Mutating a helical minibinder against a DUF4268 domain

The site on this Flavobacteriaceae DUF4268 domain-containing protein posed a mixed chemical problem. Arginines and lysines lay among acidic groups, exposed tyrosines and small nonpolar patches, so a binder had to cover hydrophobic surface while accommodating closely spaced charges of both signs. All structures and outcomes described here were computed, with designs judged at their predicted interface, and none was measured.

Target sequence: ETENRLVRFWTMLKKELQQNNFRYLDSVTPKPYFDIGFIRGAGRYNFCIGRKTNRIELYFPNDPENEIVEEFKKHQKEIEDRFGHELIFDGGENRKASKIKFEYPEPEFFKDFGEFQNEENWEKRTKWFASNMEKFYKAFQPFADRILKGRSYNG

Starting binder, 73 residues: RKELLNEFFSFYLEGDEESFVKKLKRFIEIFPNKLSPAMQEYIRKIKSAPDAQKLALFDEFYDRFGHDLYDAA

Predicted starting complex, target first:
Amino acid sequence: ETENRLVRFWTMLKKELQQNNFRYLDSVTPKPYFDIGFIRGAGRYNFCIGRKTNRIELYFPNDPENEIVEEFKKHQKEIEDRFGHELIFDGGENRKASKIKFEYPEPEFFKDFGEFQNEENWEKRTKWFASNMEKFYKAFQPFADRILKGRSYNG
Amino acid sequence: RKELLNEFFSFYLEGDEESFVKKLKRFIEIFPNKLSPAMQEYIRKIKSAPDAQKLALFDEFYDRFGHDLYDAA
Repeated sequence: ETENRLVRFWTMLKKELQQNNFRYLDSVTPKPYFDIGFIRGAGRYNFCIGRKTNRIELYFPNDPENEIVEEFKKHQKEIEDRFGHELIFDGGENRKASKIKFEYPEPEFFKDFGEFQNEENWEKRTKWFASNMEKFYKAFQPFADRILKGRSYNG
Repeated sequence: RKELLNEFFSFYLEGDEESFVKKLKRFIEIFPNKLSPAMQEYIRKIKSAPDAQKLALFDEFYDRFGHDLYDAA
């Protein structure tokens, strides 16, 4: 009853992922993201939530010149075709990290999920996370070995 | 530090807009020295904006830098 709501949410998601045979799962913490750690030394897959977002990412904490995100971007069309949706490749300036992300569409978000504290919609959130992360991983896997090989996760 | 972030994001996710803006105003006074230049620029933008705009600006900040903020903490 007094357990952190984020911890309860990520615990629910983790159970869903385990039932779908997803085996590498990080420890649950009270953060607005949950890492699952599919890494070739350079990045992680994660789930993020915010007031208006249900988002999955491939997050590269050390890509200050955007080299990693740009290498993946060379394959953007093929990755998107495999995933089934458009993706956002986000590097930017004056920033250490880069990411590739897919978000629940904003107009439909509140209709389908409501506010985070509205726990009756949590199952829809976690099912969206789990199904899309599976597709996301499969879409990136053919490229990850080549692009990420030899790169340091912590620099 | 990370405990303060966890508490703050609880307000972000669960609080009404007025409660969050009040907490945000105190929160941004604590951070600026450990953030990247891009993050600092956004914090200054949030700080100078009317209260009615602060939540929307923080949504943008969080979308872009939320993970980075935890890494900096």

The binder approached mainly through helices 1 and 4. Every mutation was in the binder, and each trial was built on and compared with the parent sequence, the best design up to that point.

Trial 1. In p.Pro37Glu/p.Phe65Tyr/p.Asp71Leu, the helix 3 proline had grazed target Asn94, while on helix 4 the phenylalanine had rested against target Arg95 and the aspartate had hydrogen-bonded to target Tyr59. Modelled binding moved neither up nor down, so the parent stayed. Glu37 found no lasting partner, Tyr65 kept the arginine contact, and Leu71 leaned on the tyrosine. Binder Asp68 lost its salt bridge to target Arg95. Nonpolar contact may have roughly compensated for the lost polar bonds.

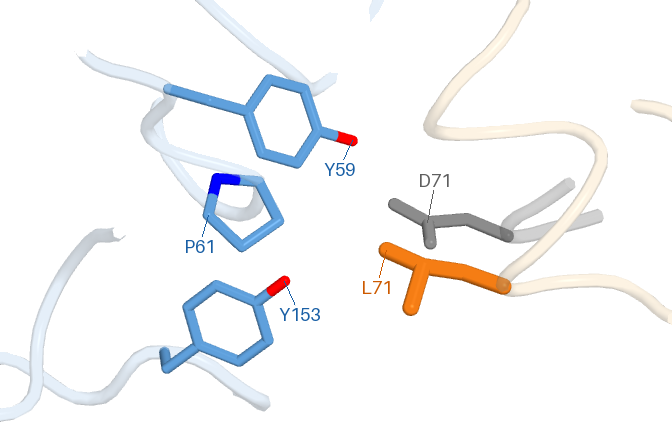
The p.Asp71Leu site near target Tyr59 and Pro61, with the old side chain gray, the new one orange and target residues blue. Throughout, dashed lines are the polar contacts of just the one model drawn; the text follows the consensus of the predictions, so the two can differ.

Trial 2. The mutation p.Leu55Arg replaced a helix 4 leucine lying against target Arg51. Predicted affinity was essentially unaltered, and the change was not kept. The new arginine preserved the contact but brought like charges together. Salt bridges appearing from binder Asp59 to target Arg51 and binder Asp71 to target Arg44 perhaps offset that cost.

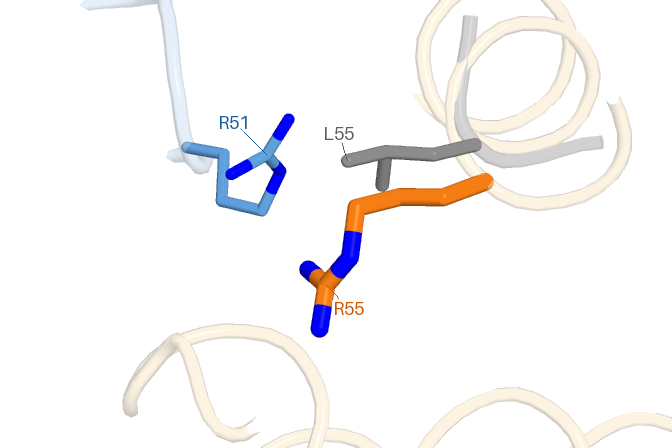
The p.Leu55Arg site beside target Arg51.

Trial 3. Next came p.Tyr12Lys/p.Glu14Arg/p.Leu55Phe. The tyrosine and leucine had both touched target Arg51, and the helix 1 glutamate had bridged to target Arg5 and contacted target Gln117. The modelled complex seemed far more loosely bound, and the variant was dropped. It could not be placed reliably, leaving its contacts unknown. Adding positive charges beside target arginines was a plausible cause, though no mutation was isolated.

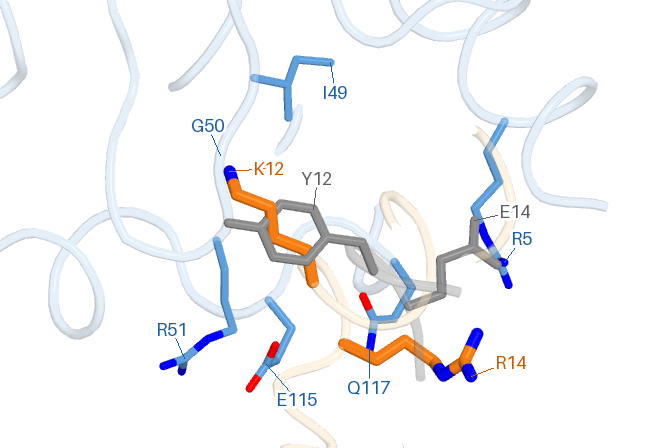
The p.Glu14Arg and p.Tyr12Lys sites near target Arg5, Arg51 and Gln117.

Trial 4. In p.Asn6Asp/p.Arg64Glu/p.His67Gln, the asparagine had touched target Pro30, the arginine had made backbone hydrogen bonds to target Arg95 and Lys99, and the histidine had met target Tyr33, Asn46 and Tyr59. The binder was predicted to be about unchanged, so the parent stood. Asp6 kept its contact, Glu64 bridged to target Arg95, and Gln67 hydrogen-bonded to target Arg44, Asn46 and Glu57. These gains may have been cancelled because Glu64 neared target Asp90 and binder Asp63 lost its bridge to target Lys101.

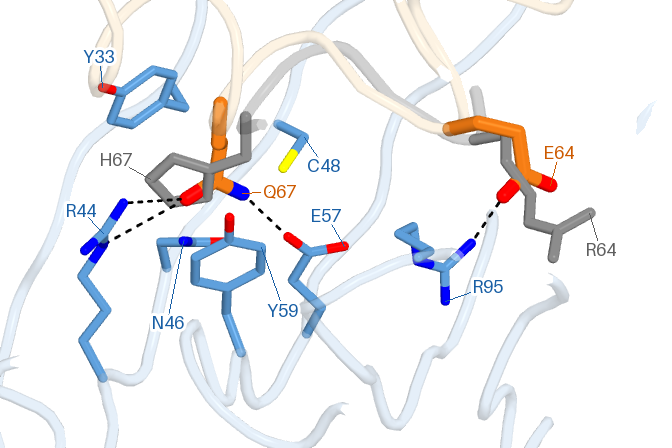
The p.His67Gln and p.Arg64Glu sites with target Tyr33, Arg44, Asn46, Glu57, Tyr59 and Arg95.

Trial 5. Taken alone, p.His67Gln replaced the ring that lay against target Tyr33 and Tyr59 and bonded to target Asn46. Per the model, binding held level, and the histidine stayed. The amide, both donor and acceptor, again reached target Arg44, Asn46 and Glu57. However, binder Tyr12 and Asp71 lost hydrogen bonds, which possibly balanced the gain.

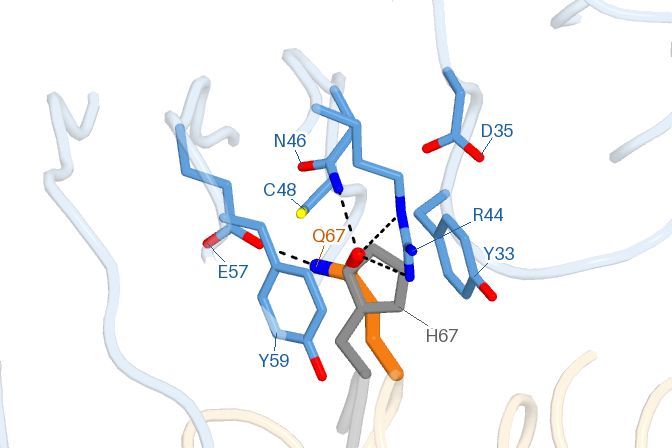
The p.His67Gln site among target Tyr33, Arg44, Asn46, Glu57 and Tyr59.

Trial 6. In p.Phe9Pro/p.Leu13Lys/p.Asp63Glu, the phenylalanine had covered target Pro32, the leucine had nestled among target Leu6, Ile49, Gly50 and Phe116, and the aspartate had bridged to target Arg55 and Lys101. Predicted affinity was compromised, and the set was discarded. No trustworthy binding arrangement emerged. Proline could have disrupted helix 1, and lysine would poorly suit a nonpolar patch, but the blame could not be apportioned.

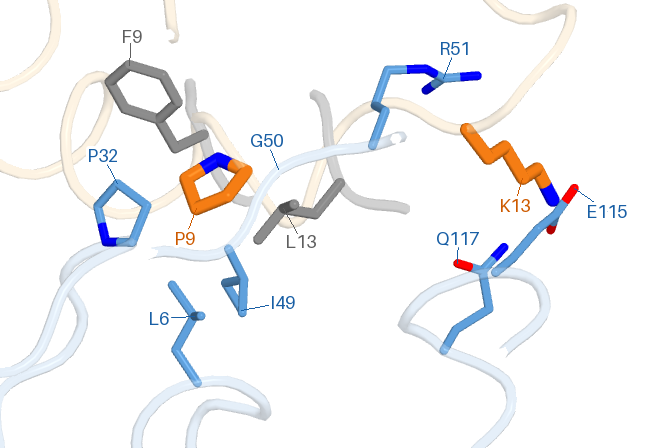
The p.Leu13Lys and p.Phe9Pro sites, laid onto the parent's pose, near target Leu6, Pro32 and Ile49.

Trial 7. For p.Phe11Thr/p.Phe65Tyr/p.Tyr70His, position 11 had no persistent partner, Phe65 had met target Arg95, and Tyr70 had spanned target Lys31, Pro32 and Tyr33. The modelled complex seemed about as tightly bound, and nothing was adopted. Thr11 stayed clear of the target, Tyr65 only brushed target Asn94, and His70 kept the lysine and tyrosine contacts. Binder Tyr12 picked up target Pro32, perhaps compensating for the smaller ring.

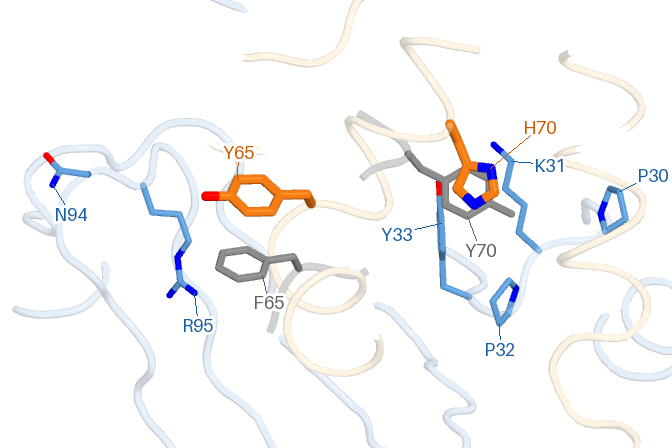
The p.Tyr70His and p.Phe65Tyr sites near target Lys31, Pro32, Tyr33, Asn94 and Arg95.

Trial 8. The mutation p.Phe11Tyr added a hydroxyl to a helix 1 ring with no lasting target contact. It was predicted to leave the binder much as it was and was not retained. The tyrosine found no partner either, consistent with a position outside the interface.

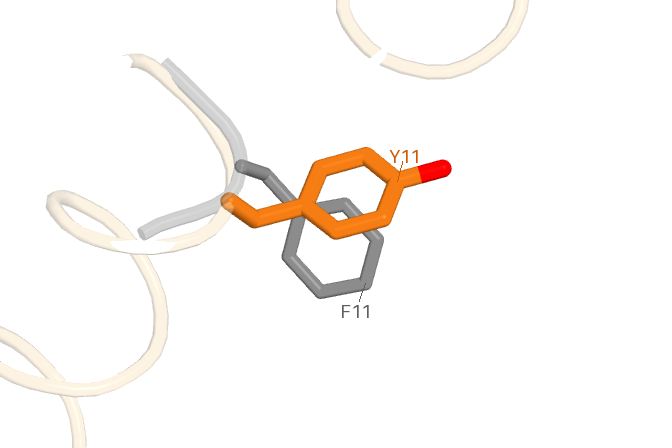
The p.Phe11Tyr site, with no target residue close enough to be drawn.

Trial 9. In p.Ser10Leu/p.His67Gln, the helix 1 serine had lacked a steady partner, and the histidine had contacted target Tyr33, Asn46 and Tyr59. Modelled binding moved upward, and this became the parent sequence. Leu10 reached target Leu6, while Gln67 kept the histidine's partners and added a backbone hydrogen bond to target Tyr33. Binder Asp59 and Asp71 gained bridges to target Arg51 and Arg44, respectively. Since glutamine alone had been neutral, the added hydrophobic contact probably mattered, by itself or in combination.

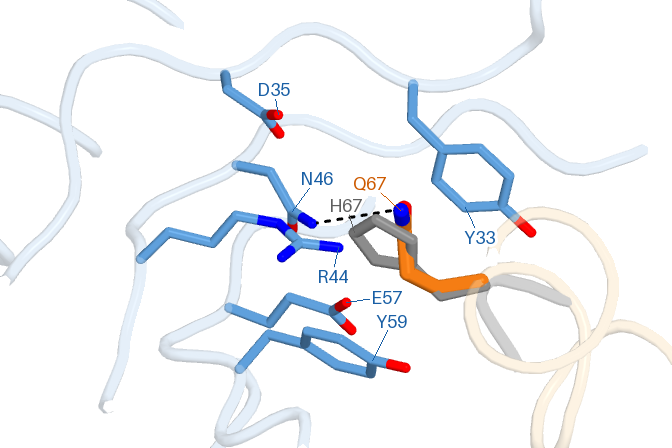
The p.His67Gln site with target Tyr33, Arg44, Asn46 and Tyr59.

Trial 10. The pair p.Leu10Gln/p.Tyr12Met replaced the leucine touching target Leu6 and the ring lying along target Arg51. Computed affinity suffered, so the parent was kept. The variant's position on the target was uncertain. A polar amide beside a leucine, or loss of a flat surface against the arginine, could each have contributed.

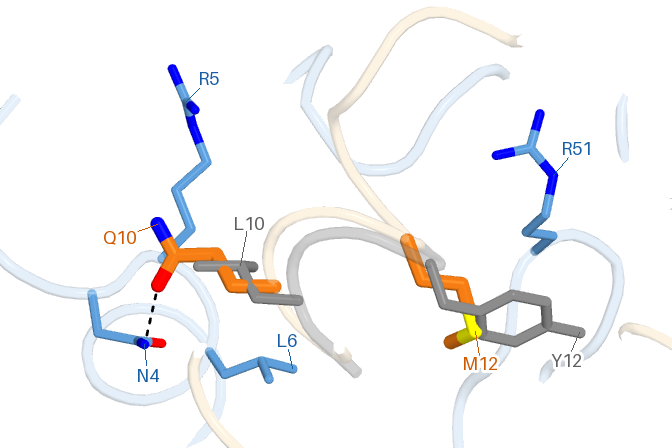
The p.Leu10Gln and p.Tyr12Met sites near target Leu6 and Arg51.

Trial 11. The mutation p.Asp68Glu lengthened a helix 4 acid that had hydrogen-bonded to target Tyr59 and bridged to target Arg95. The predicted complex seemed more tightly bound, and the mutation was carried forward. Glu68 gave up that bridge and kept the backbone bond to the tyrosine, but now lay against target Lys96 and bonded to its backbone. Binder Gln67 also gained a bond to target Arg44. The extra methylene apparently let the carboxylate reach a better anchor in the target loop.

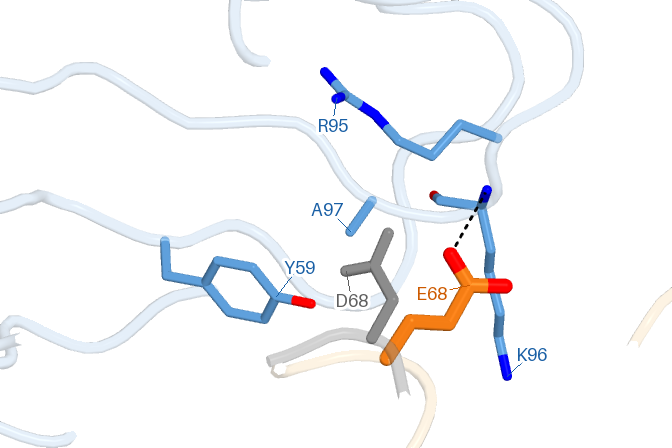
The p.Asp68Glu site beside target Tyr59, Arg95 and Lys96.

Trial 12. Within helix 4, p.Asp59Glu/p.Tyr62Gln/p.Glu68Arg altered an aspartate bridging to target Arg51 and Lys52, a tyrosine contacting target Pro32, Tyr33 and Ile49, and the glutamate bonded to target Tyr59 and Lys96. The result was predicted to be a much poorer binder and was set aside. Glu59 scarcely reached the arginine, Gln62 had no steady partner, and Arg68 touched the lysine without the former hydrogen bonds. The combined loss of anchors probably explained the drop.

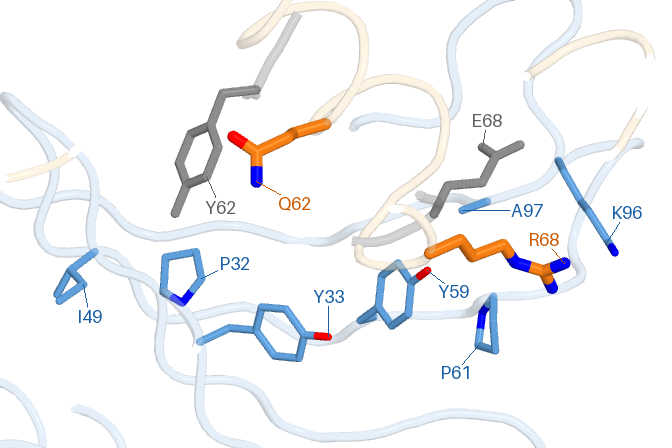
The p.Glu68Arg and p.Tyr62Gln sites near target Pro32, Tyr33, Ile49, Tyr59 and Lys96.

Trial 13. In p.Glu14Tyr/p.Arg64His/p.Glu68Trp, Glu14 had engaged target Arg5 and Gln117, Arg64 had bonded to the backbone of target Glu93, and Glu68 had held target Tyr59 and Lys96. Modelled binding fell sharply, and the parent remained. No dependable placement was obtained. Exchanging acids for bulky rings beside basic target residues may have cost both charge complementarity and fit.

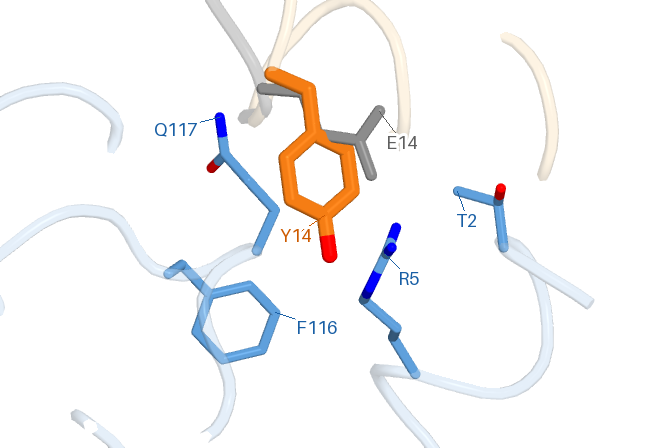
The p.Glu14Tyr site near target Arg5, Phe116 and Gln117.

Trial 14. The set p.Glu14Ser/p.Arg64Glu/p.Gln67Tyr removed the acid paired with target Arg5, the arginine near target Arg95, and the amide bonded to target Arg44, Asn46 and Glu57. Predicted affinity was compromised, and none was kept. Ser14 retained only a backbone bond to target Gln117, and Tyr67 made contact without hydrogen bonding. Those losses may have outweighed the bridge from Glu64 to target Arg95.

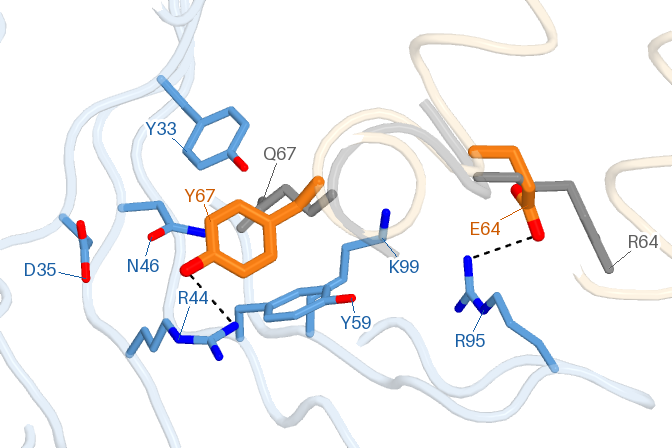
The p.Gln67Tyr and p.Arg64Glu sites with target Tyr33, Arg44, Asn46, Tyr59 and Arg95.

Trial 15. In p.Leu10Ile/p.Gln67His/p.Glu68Met, the leucine had touched target Leu6 and Phe116, the glutamine had bonded to target Arg44, Asn46 and Glu57, and the glutamate to target Tyr59 and Lys96. The modelled complex seemed looser, so the parent stood. Ile10 exchanged the phenylalanine for target Thr2, His67 hydrogen-bonded only to the asparagine, and Met68 merely rested against target Arg95 and Ala97. The thinner polar network was a likely contributor.

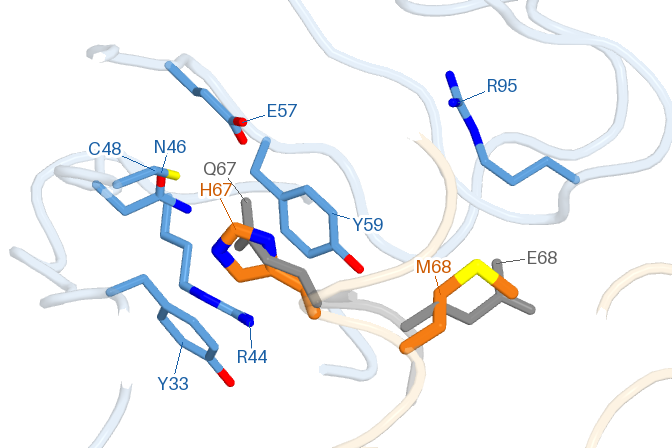
The p.Gln67His and p.Glu68Met sites with target Arg44, Asn46, Glu57, Tyr59 and Arg95.

Trial 16. For p.Arg64Tyr/p.Phe65Met, the arginine had bonded to the backbone of target Glu93, and both residues had lain near target Arg95. The pair was predicted to make a poorer binder and was dropped. Tyr64 hydrogen-bonded to target Arg95 and Lys99, and Met65 still touched the arginine, so the local contacts did not explain the decline. Binder Gln67 and Glu68 lost backbone bonds to the target tyrosines, possibly reflecting a shift of helix 4.

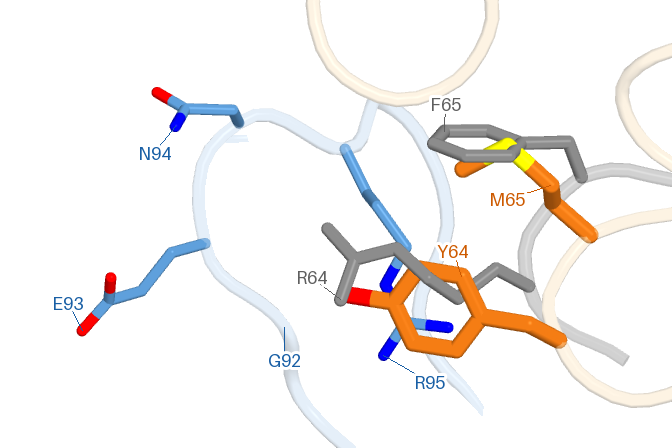
The p.Arg64Tyr and p.Phe65Met sites beside target Glu93, Asn94 and Arg95.

Trial 17. In p.Glu14Ser/p.Asp63Asn/p.Phe65Tyr, the glutamate had bridged to target Arg5, the aspartate to target Arg55 and Lys101, and the ring had met target Arg95. Per the model, binding moved downward, leaving the parent in place. Ser14 only skimmed the target, Asn63 hydrogen-bonded to target Lys101 and Glu103, and Tyr65 kept its contact. Losing salt bridges on both helices probably cost more than was gained by easing repulsion from target Asp90 and Glu103.

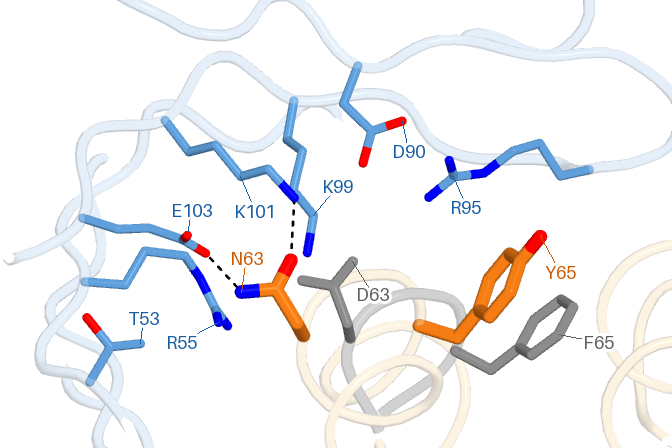
The p.Asp63Asn and p.Phe65Tyr sites near target Arg55, Arg95, Lys101 and Glu103.

Trial 18. With p.Asn6Asp/p.Tyr62Glu/p.Asp63Glu, the residues replaced were the asparagine on target Pro30, the tyrosine against target Pro32, Tyr33 and Ile49, and the aspartate paired with target Arg55 and Lys101. Predicted affinity improved, and all three entered the parent sequence. Asp6 kept its contact, Glu62 bonded to target Tyr33 and bridged to target Arg55, and Glu63 bridged to target Lys99 and Lys101 despite nearby acids. The glutamates seemed to share this basic cluster well, and charge might explain why Glu62 found partners where glutamine had not. No single mutation could be credited.

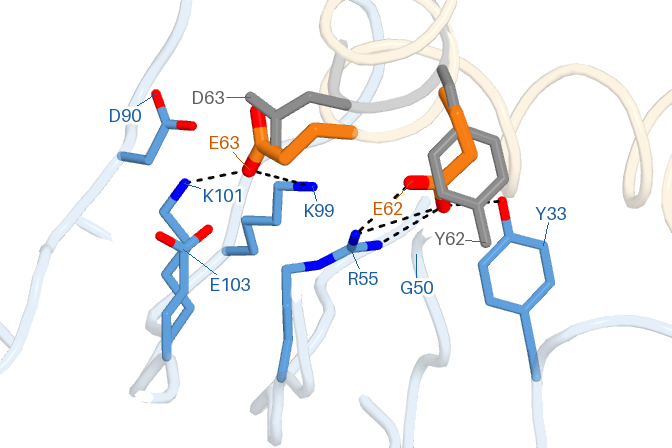
The p.Asp63Glu and p.Tyr62Glu sites with target Tyr33, Arg55, Lys99 and Lys101.

Trial 19. In p.Asn33Pro/p.Leu55Arg/p.Arg64Glu, the loop asparagine had no steady partner, the leucine had touched target Arg51, and the arginine had sat near the like charge of target Arg95. The modelled complex seemed more tightly bound, and the set was adopted. Pro33 stayed off the target, binder Arg55 kept the leucine's contact, and Glu64 bridged to target Arg95. Binder Ser36, Pro37 and Ala38 gained contacts with target Asn94 or Arg95, including a bond between backbones. Proline may have helped position that segment, but because the other two mutations had appeared earlier without a gain, the benefit could only be assigned to the combination.

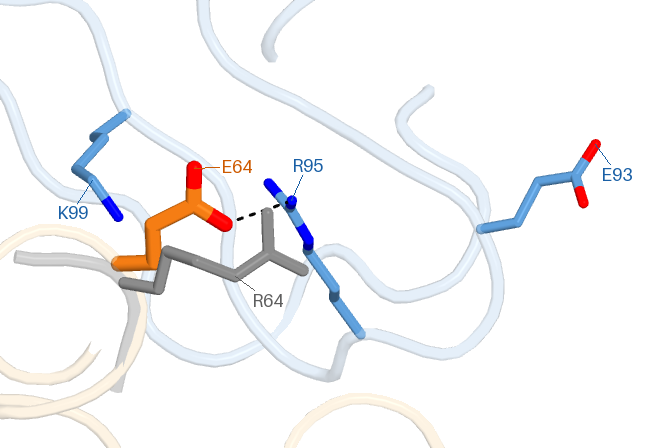
The p.Arg64Glu site near target Glu93, Arg95 and Lys99.

The overall best design came from trial 19 and carried p.Asn6Asp/p.Ser10Leu/p.Asn33Pro/p.Leu55Arg/p.Tyr62Glu/p.Asp63Glu/p.Arg64Glu/p.His67Gln/p.Asp68Glu. It was predicted to bind far better than the starting binder, with a confidently modelled interface.

Final binder: RKELLDEFFLFYLEGDEESFVKKLKRFIEIFPPKLSPAMQEYIRKIKSAPDAQKRALFDEFEEEFGQELYDAA

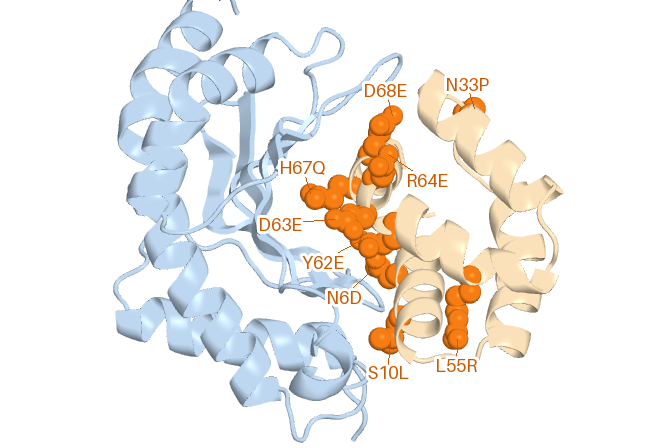
The whole final complex, with the target pale blue, the binder pale orange and side chains differing from the start as orange spheres.

On helix 1, the predictions favored a hydrophobic face: binder Phe9 on target Pro32, Leu10 and Leu13 around target Leu6, and Tyr12 along target Arg51, with Glu14 at the edge pairing with target Arg5. Binder position 11 tolerated both substitutions tried.

On helix 4, they favored acids able to reach basic partners. Binder Asp59 met target Arg51, Glu62 met target Arg55, Glu63 met target Lys101, Glu64 met target Arg95, and Asp71 met target Arg44. Glutamate at binder position 68, beside target Lys96, gave the only gain isolated to a single mutation. Binder Gln67 supplied an amide for target Arg44, Asn46 and Glu57, while the rings of binder Phe65 and Tyr70 covered target Arg95 and the target's Lys31 to Tyr33 stretch, respectively.

The predictions disfavored variants that put proline or polar residues into the hydrophobic face of helix 1, removed the acid at binder position 14, 63 or 68, or replaced binder Gln67 with a ring in the later designs. Those warnings all came from combined mutations, so they applied more firmly to the pattern than to any one residue.